Editing a minibinder against a TetR/AcrR family regulator

The surface this binder covers is mostly helical, with a short loop at one edge. Lysines line one side, glutamines and glutamates lie along the other, and leucines and a tyrosine sit between them. It belongs to a TetR/AcrR family transcriptional regulator from Bacteroidota.

Target sequence: MPRNKEFKYEDKLEAARNLFWEKGYQATTMNDLVNTLELNRSSIYDSFGNKHELFIKCLHNYIAEKKKSYKISASKAKSPLLAAIQIIKDIVKTIFSDSKTCLAINSTFELSRIDKEAGKLLKDQALKSIQLFEQLFKEAQEKGELASDKDPNLIAYYVVTSFASLWNADLLFNDKKRLNQLTNFLIDTIKN

The starting design is a 64-residue minibinder that lays its first helix across this surface, with further contacts from a loop and its second and third helices.

Starting binder sequence: SEIDALLTAIYTAILFPDEDDPEGSNREVDSLLDQARPLLGDNPRHRRTFRRRQEFAAEKRAAQ

A model of the two together, with the target as the first chain:
């Protein structure tokens, strides 16, 4: 009874996602999943598929949560440039909040060269994020908030790829003050 | 401004649909467009951006 599809599918998916984030895809075993999800192997297979299929579902779940976060952050701001800045600040808050975050960045390093399906999902998400920032910067230029000689596409790539660097700095140095300084430097580079 | 926030929210909703519920995503976009329309006023920039959002939504639906 507790293991049928009537149980909270999304809760089990989130638990698997967090385990993959903590251990990595390749290091996570089916026994790890059985123990963490509190489901037997056949229940996992029936509900989620094999380990790879479950992992792909976990990536989709993570990406969907990030898309919701982007929509919330963008809706708070009163101008296109302020929306871009708000999204950046909210992402950095995620880095500050002792969360097991950015499965996408970890999976990119682990899997992008060896797993075509995961790699495509991660690339497509990054490109959509770049498209969002590019649009906001173009509109900021039209509104006079951003200098007309800036390249909105290049800045958008710079912003999106900088998150991996900020994340890495947090992991290596654990220095909240320095992370804030780096974030402000990124924002100042966009504006100037 | 409230209209700038809505125009940005429309763009993000079009760009990031719920792939498991495309019809619900289309309804979300339509709801946001309806909320933004009375706030456009006579501002040419807002009207142009709104039209671009409508066109982008139509483009995404045609590709479904």
């Amino acid at each position: 009874m507790p293991r049928n599809k009537e149980f909270k599918y999304e809760d089990k998916l989130e638990a698997a996602r967090n385990l993959f984030w903590e251990k990595g895809y390749q290091a996570t075993t089916m026994n790890d999943l059985v123990n963490t999800l509190e489901l037997n192997r056949s229940s996992i297979y029936d509900s989620f598929g094999n380990k790879h299929e479950l992992f792909i579902k976990c990536l989709h779940n993570y990406i969907a949560e990030k898309k919701k976060s982007y929509k919330i952050s963008a809706s708070k701001a009163k101008s296109p440039l302020l929306a871009a800045i708000q999204i950046i600040k909210d992402i950095v808050k995620t880095i500050f909040s002792d969360s097991k975050t950015c499965l996408a960045i970890n999976s990119t390093f682990e899997l992008s060269r060896i797993d075509k399906e995961a790699g495509k999902l991660l690339k497509d998400q990054a490109l959509k994020s770049i498209q969002l920032f590019e649009q906001l910067f173009k509109e900021a230029q039209e509104k006079g908030e951003l200098a007309s000689d800036k390249d909105p596409n290049l800045i958008a790539y710079y912003v999106v790829t900088s998150f991996a660097s900020l994340w890495n700095a947090d992991l290596l140095f654990n220095d909240k003050k320095r992370l804030n300084q780096l974030t402000n430097f990124l924002i100042d580079t966009i504006k100037n | 401004s409230e209209i700038d926030a809505l125009l940005t929210a429309i763009y993000t909703a079009i760009l990031f649909p719920d792939e498991d519920d495309p019809e619900g995503s289309n309804r979300e976009v339509d709801s946001l467009l309806d909320q933004a329309r009375p706030l456009l006023g006579d501002n040419p920039r807002h009207r142009r951006t709104f039209r671009r959002r409508q066109e982008f939504a139509a483009e995404k639906r045609a590709a479904q």

Every structure and binding change here comes from a computational model, and none is measured. Each round edits the best design so far and is compared with it.

Round 1. What does A9N do in the binder's first helix?

Prediction: The design is expected to be a stronger binder. Alanine has no lasting contact with the target, whereas asparagine rests against target K71 and hydrogen bonds to S75. A slightly longer, polar side chain seems to suit this polar rim. A9N is carried forward.

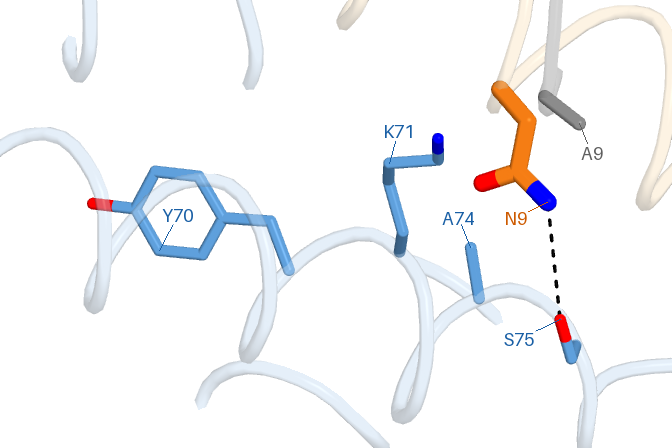
A9N beside target Y70, K71, A74 and S75, with the old side chain in gray, the new one in orange and target residues in blue. Throughout, dashed lines are the polar contacts of just the one model drawn; the text goes by what most predictions agree on, which may be fewer bonds.

Round 2. How does A5W fare, one helical turn earlier?

Prediction: It is predicted to bind much worse. Binder A5 sits against target S75, and with tryptophan there the model cannot place the binder reliably. The large ring probably lacks room, and the edit is dropped.

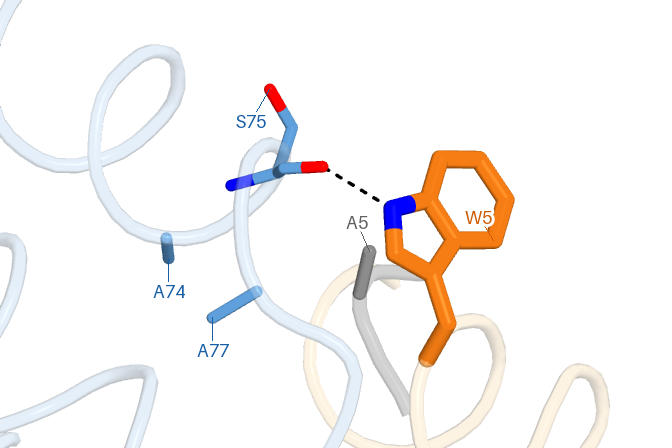
A5W with target A74, S75 and A77.

Round 3. What happens with R45F and T49I together in the third helix?

Prediction: A much stronger binder is expected. Binder R45 lies close to target K143, positive against positive. Phenylalanine removes that pairing and lies against target E139, E142 and K143, whose carbon stems can support a ring. I49 settles onto target E139, which threonine only grazes, and binder R48 and R52 gain salt bridges to target E142 and E139, respectively. Both edits are kept, though this round cannot divide the credit.

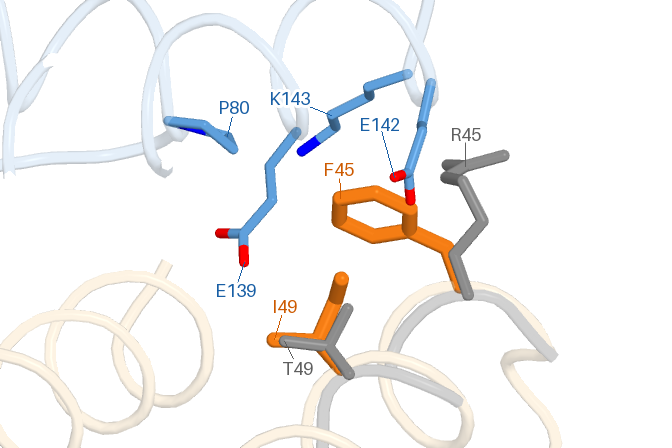
R45F and T49I with target P80, E139, E142 and K143.

Round 4. What follows from Y11K, in the first helix?

Prediction: The variant is predicted to bind far worse. Binder Y11 covers target Q131, L132 and Q135 and hydrogen bonds to Q131. The lysine version has no dependable placement, plausibly because a flexible, charged chain is a poor substitute for a flat ring over leucine. Tyrosine stays.

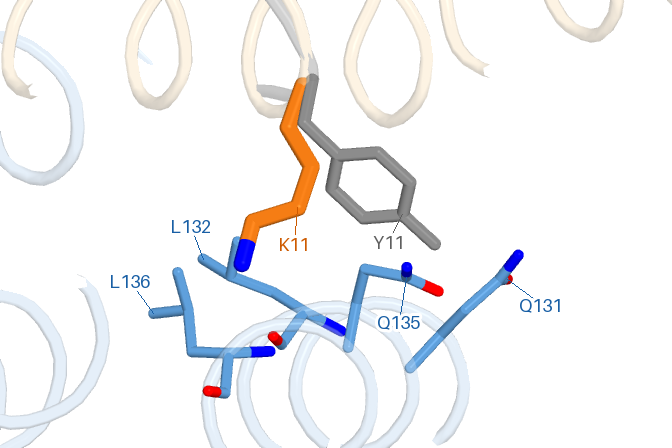
Y11K laid onto the earlier design's pose, with target Q131, L132, Q135 and L136.

Round 5. How does A5W behave when paired with F45E in the third helix?

Prediction: This is expected to be a much weaker binder. The edits replace the alanine against target S75 and the ring against target E139, E142 and K143, and the resulting complex is uncertain. Glutamate might be repelled by the target's glutamates, but A5W alone already does comparable damage, so F45E cannot be judged. Neither is kept.

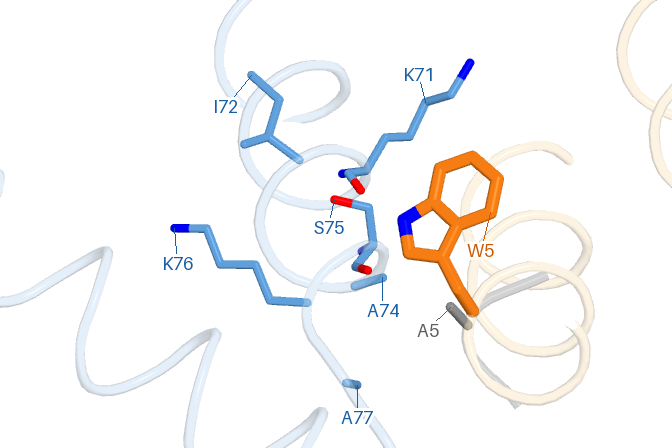
A5W laid onto the earlier design's pose, with target K71, A74, S75 and A77.

Round 6. What about L15F, at the end of the first helix?

Prediction: It is predicted to bind much worse. Binder L15 nestles among target K128, Q131 and L132, while the phenylalanine variant yields no trustworthy arrangement. Both residues are hydrophobic, so size or shape is the likely problem. Leucine remains.

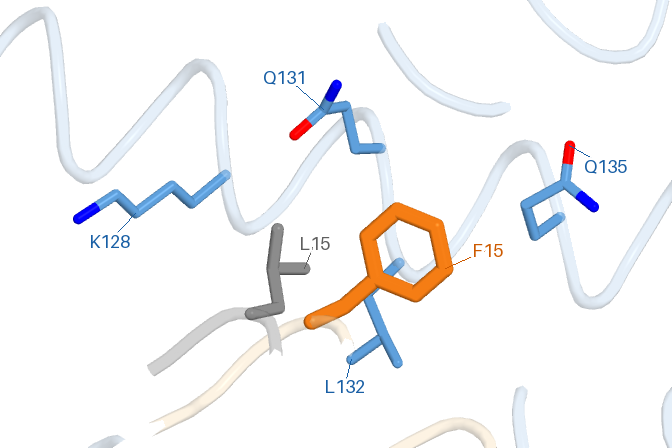
L15F with target K128, Q131, L132 and Q135.

Round 7. What comes of A5L in the first helix with R53F in the third?

Prediction: The pair is expected to make a far weaker binder. Leucine adds bulk beside target S75, and phenylalanine cannot make binder R53's salt bridge to target E139. Either or both could explain why the model no longer settles on a binding position. Both are discarded.

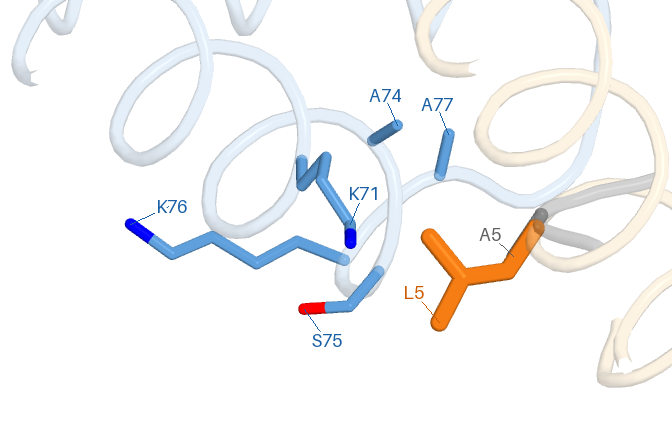
A5L laid onto the earlier design's pose, with target K71, A74, S75 and A77.

Round 8. What does F56I do, farther along the third helix?

Prediction: The design is predicted to bind worse. Binder F56 only brushes target Q131, and isoleucine makes no consistent contact. So small a change at the interface does not explain the result well. Phenylalanine is retained.

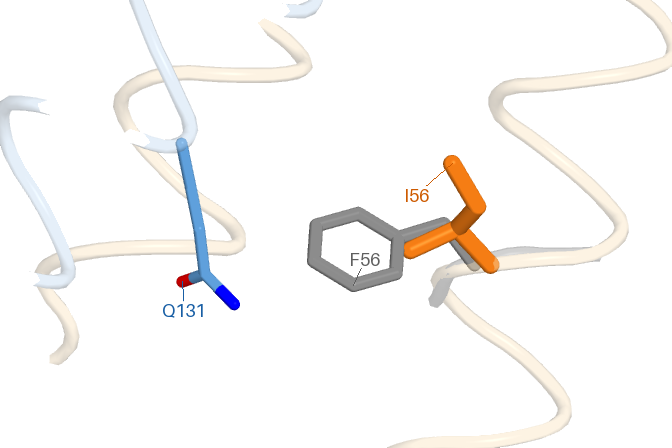
F56I with target Q131.

Round 9. How do P17Y, in the loop after the first helix, and E28D, in the second helix, fare together?

Prediction: A much weaker binder is expected. Binder P17 just reaches target K67, and binder E28 forms salt bridges with target K67 and K71. The variant's placement is unreliable. Aspartate may be too short to reach the lysines, or losing proline may loosen the loop, but the effects cannot be separated. Neither edit survives.

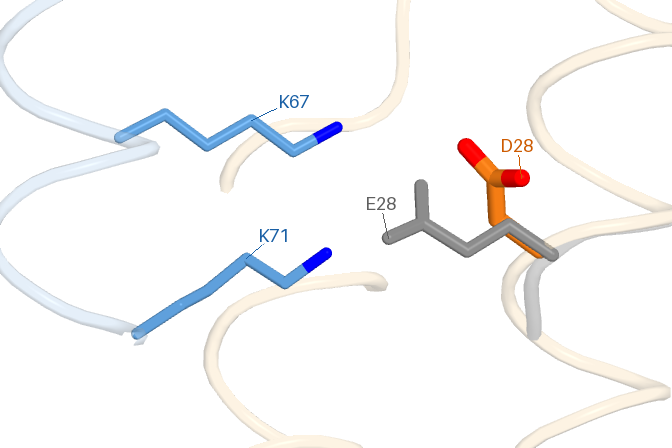
E28D laid onto the earlier design's pose, with target K67 and K71.

Round 10. What happens when N9D revisits the first helix?

Prediction: It is predicted to bind far worse. In this comparison binder N9 only skims target K71, A74 and S75, and aspartate skims K71 and A74. The contacts do not account for so large a drop, especially as an acid near lysine might look attractive. Asparagine stays.

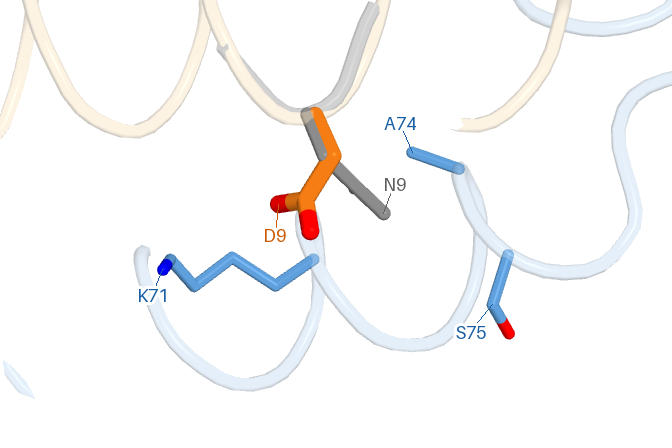
N9D with target K71, A74 and S75.

Round 11. What is the effect of T12I, also in the first helix?

Prediction: The design is expected to be a much stronger binder. Threonine makes only glancing contact with target K67, Y70, K71 and L132, while isoleucine fits against Y70, K71 and L132. It keeps threonine's branched shape but replaces the hydroxyl with hydrocarbon, which probably fills this greasy patch better. Binder N9 regains its hydrogen bond to target S75, although binder R52 loses its salt bridge to target E139. T12I is carried forward.

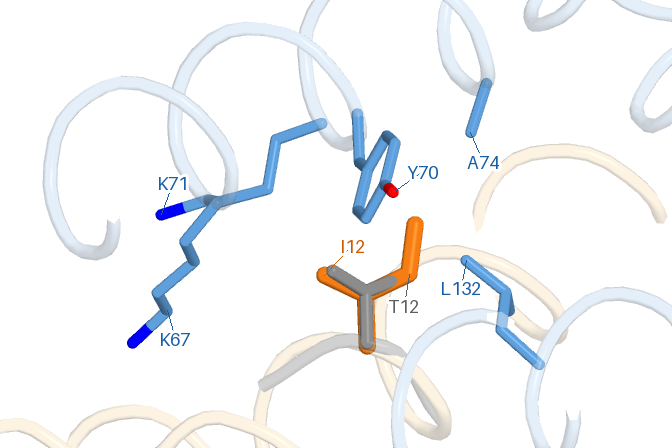
T12I with target K67, Y70, K71, A74 and L132.

Round 12. What do D4E, early in the first helix, and E19D, in the loop, do together?

Prediction: Binding is predicted to stay about the same. Binder E4 keeps the salt bridge to target K143 but gives up aspartate's contact with K78 and S79. Binder D19 loses a faint touch on target H60. Contacts from binder A5 to target S75 and binder F45 to target P80 also disappear, with little net effect. The edits are not adopted.

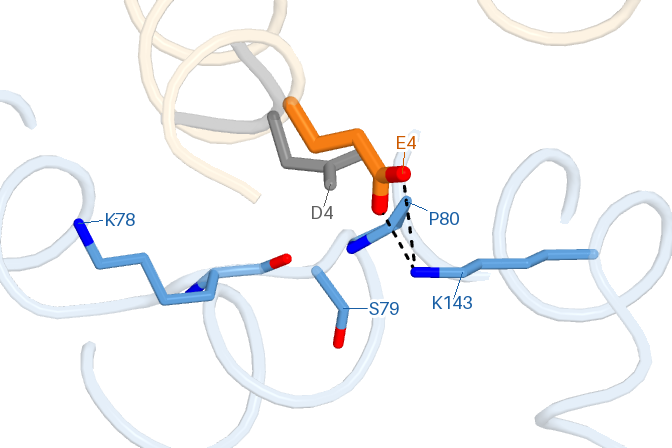
D4E with target K78, S79, P80 and K143.

Round 13. What if I49T restores the third helix's original threonine?

Prediction: No real change in binding is expected. Isoleucine leans on target E139 and threonine hardly reaches it, so that contact appears dispensable with F45 and I12 present. The best design so far keeps I49.

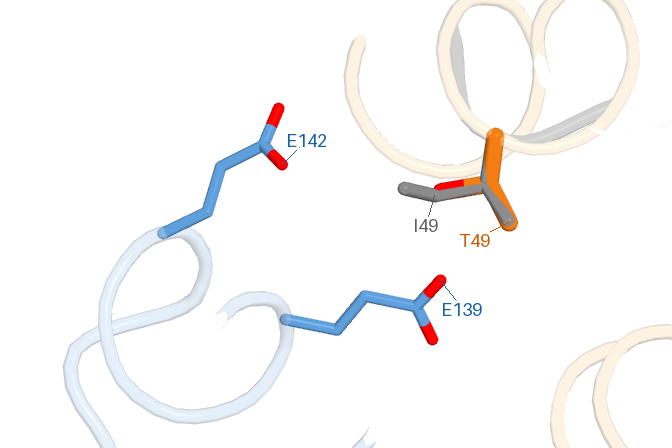
I49T with target E139 and E142.

Round 14. How does D4G fare in the first helix?

Prediction: It is predicted to bind about as well. Glycine gives up the salt bridge to target K143 and only grazes target A77 and K78. The backbone hydrogen bond from binder S1 to target K78 goes too. These edge contacts seem to contribute little, and D4 stays.

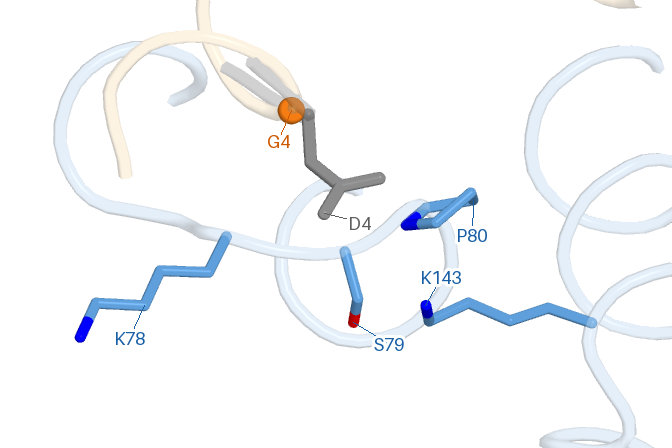
D4G with target K78, S79, P80 and K143.

Round 15. What if F45R restores the third helix's original arginine?

Prediction: The design is expected to bind much as before. The ring's contacts with target P80, E139 and E142 vanish, and a positive charge again sits beside target K143. Salt bridges from binder D4 to target K143 and binder R48 to target E142 are also lost, so the contacts do not explain the steady outcome. Either edit from round 3 can be undone singly, perhaps because I12 now helps hold the interface. F45 is retained.

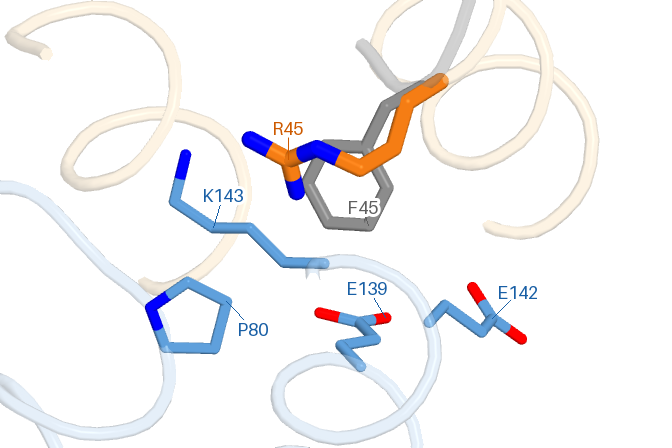
F45R with target P80, E139, E142 and K143.

Round 16. What does D4Y do in the first helix?

Prediction: Predicted binding is essentially unchanged. Tyrosine trades the salt bridge to target K143 for contact spanning target K78, S79, P80 and L136 and a hydrogen bond to E139. Binder R52 regains its bridge to target E139, but binder S1 loses its hydrogen bond to target K78 and binder T8 loses contact with target L136. Gains and losses may cancel, or this edge may matter little. D4 remains.

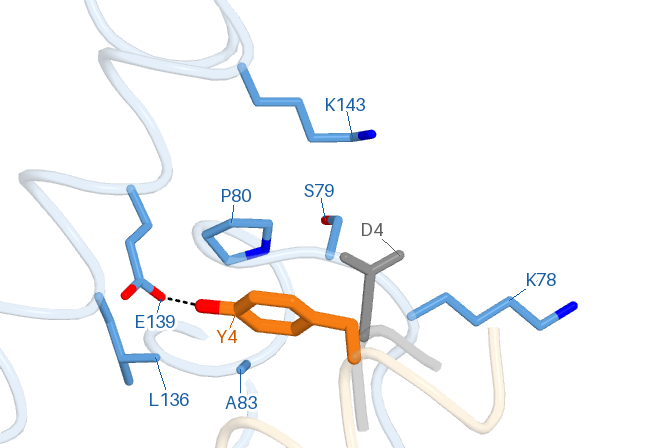
D4Y with target K78, S79, P80, L136, E139 and K143.

Round 17. What about the charge reversal E19K, in the loop?

Prediction: It is expected to be neither a stronger nor a weaker binder. Lysine lies against target H60, which glutamate scarcely meets, but this peripheral contact seems to add little. The edit is set aside.

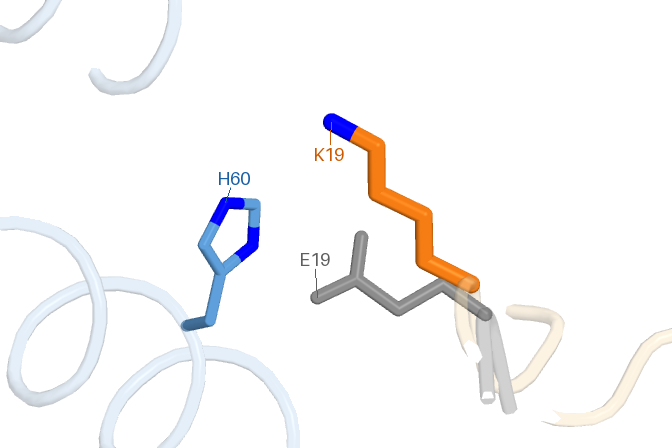
E19K with target H60.

Round 18. What happens with Y11F in the first helix?

Prediction: The variant is predicted to bind about equally well. Phenylalanine loses the hydrogen bond to target Q131 but still covers Q131, L132 and Q135. Taken with Y11K, this suggests that the ring matters more than its hydroxyl. Y11 stays.

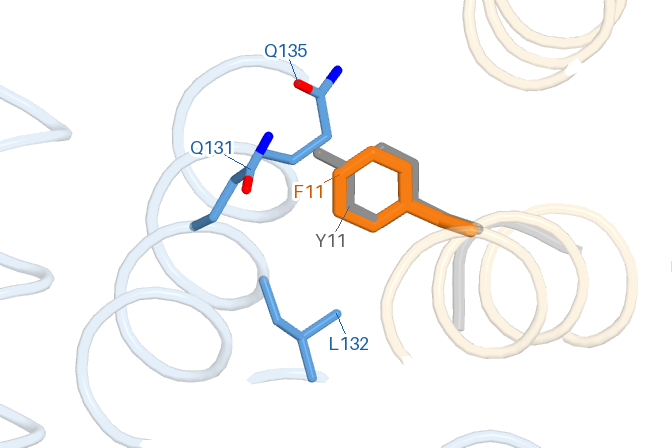
Y11F with target Q131, L132 and Q135.

The best design overall carries A9N, T12I, R45F and T49I. It is predicted to bind far better than the starting design, and its interface is modelled with confidence.

Final binder sequence: SEIDALLTNIYIAILFPDEDDPEGSNREVDSLLDQARPLLGDNPFHRRIFRRRQEFAAEKRAAQ

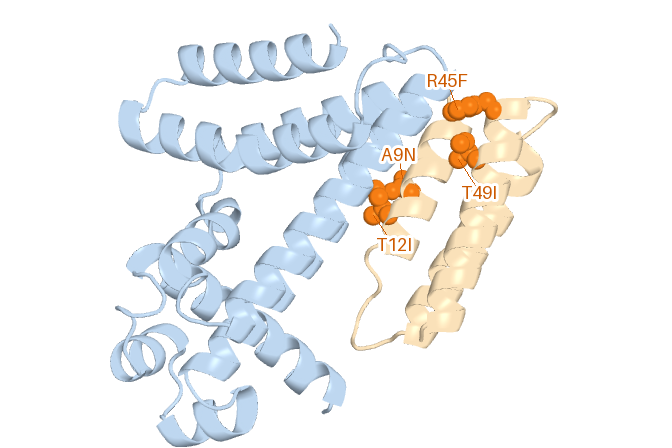
The final complex, with the target in pale blue, the binder in pale orange and side chains that differ from the start as orange spheres.

For this target, the predictions favor a first helix that fits closely over the patch around target Y70 and L132. That means an aromatic ring at binder position 11, isoleucine over threonine at 12 and leucine over phenylalanine at 15. Beside target K71 and S75, they favor neutral, polar asparagine at binder position 9 and a small alanine at 5.

On the third helix, the predictions favor F45 and I49 as a pair near target E139, E142 and K143, though neither is individually essential in the final design. Binder F56 is preferred to isoleucine for unclear reasons. Binder P17 and the salt bridges from E28 and R53 are prudent to keep, but are only tested in paired edits. Binder positions 4 and 19 tolerate varied side chains without a predicted gain. The clearest things to avoid in the binder are tryptophan at 5, aspartate at 9, lysine at 11 and phenylalanine at 15.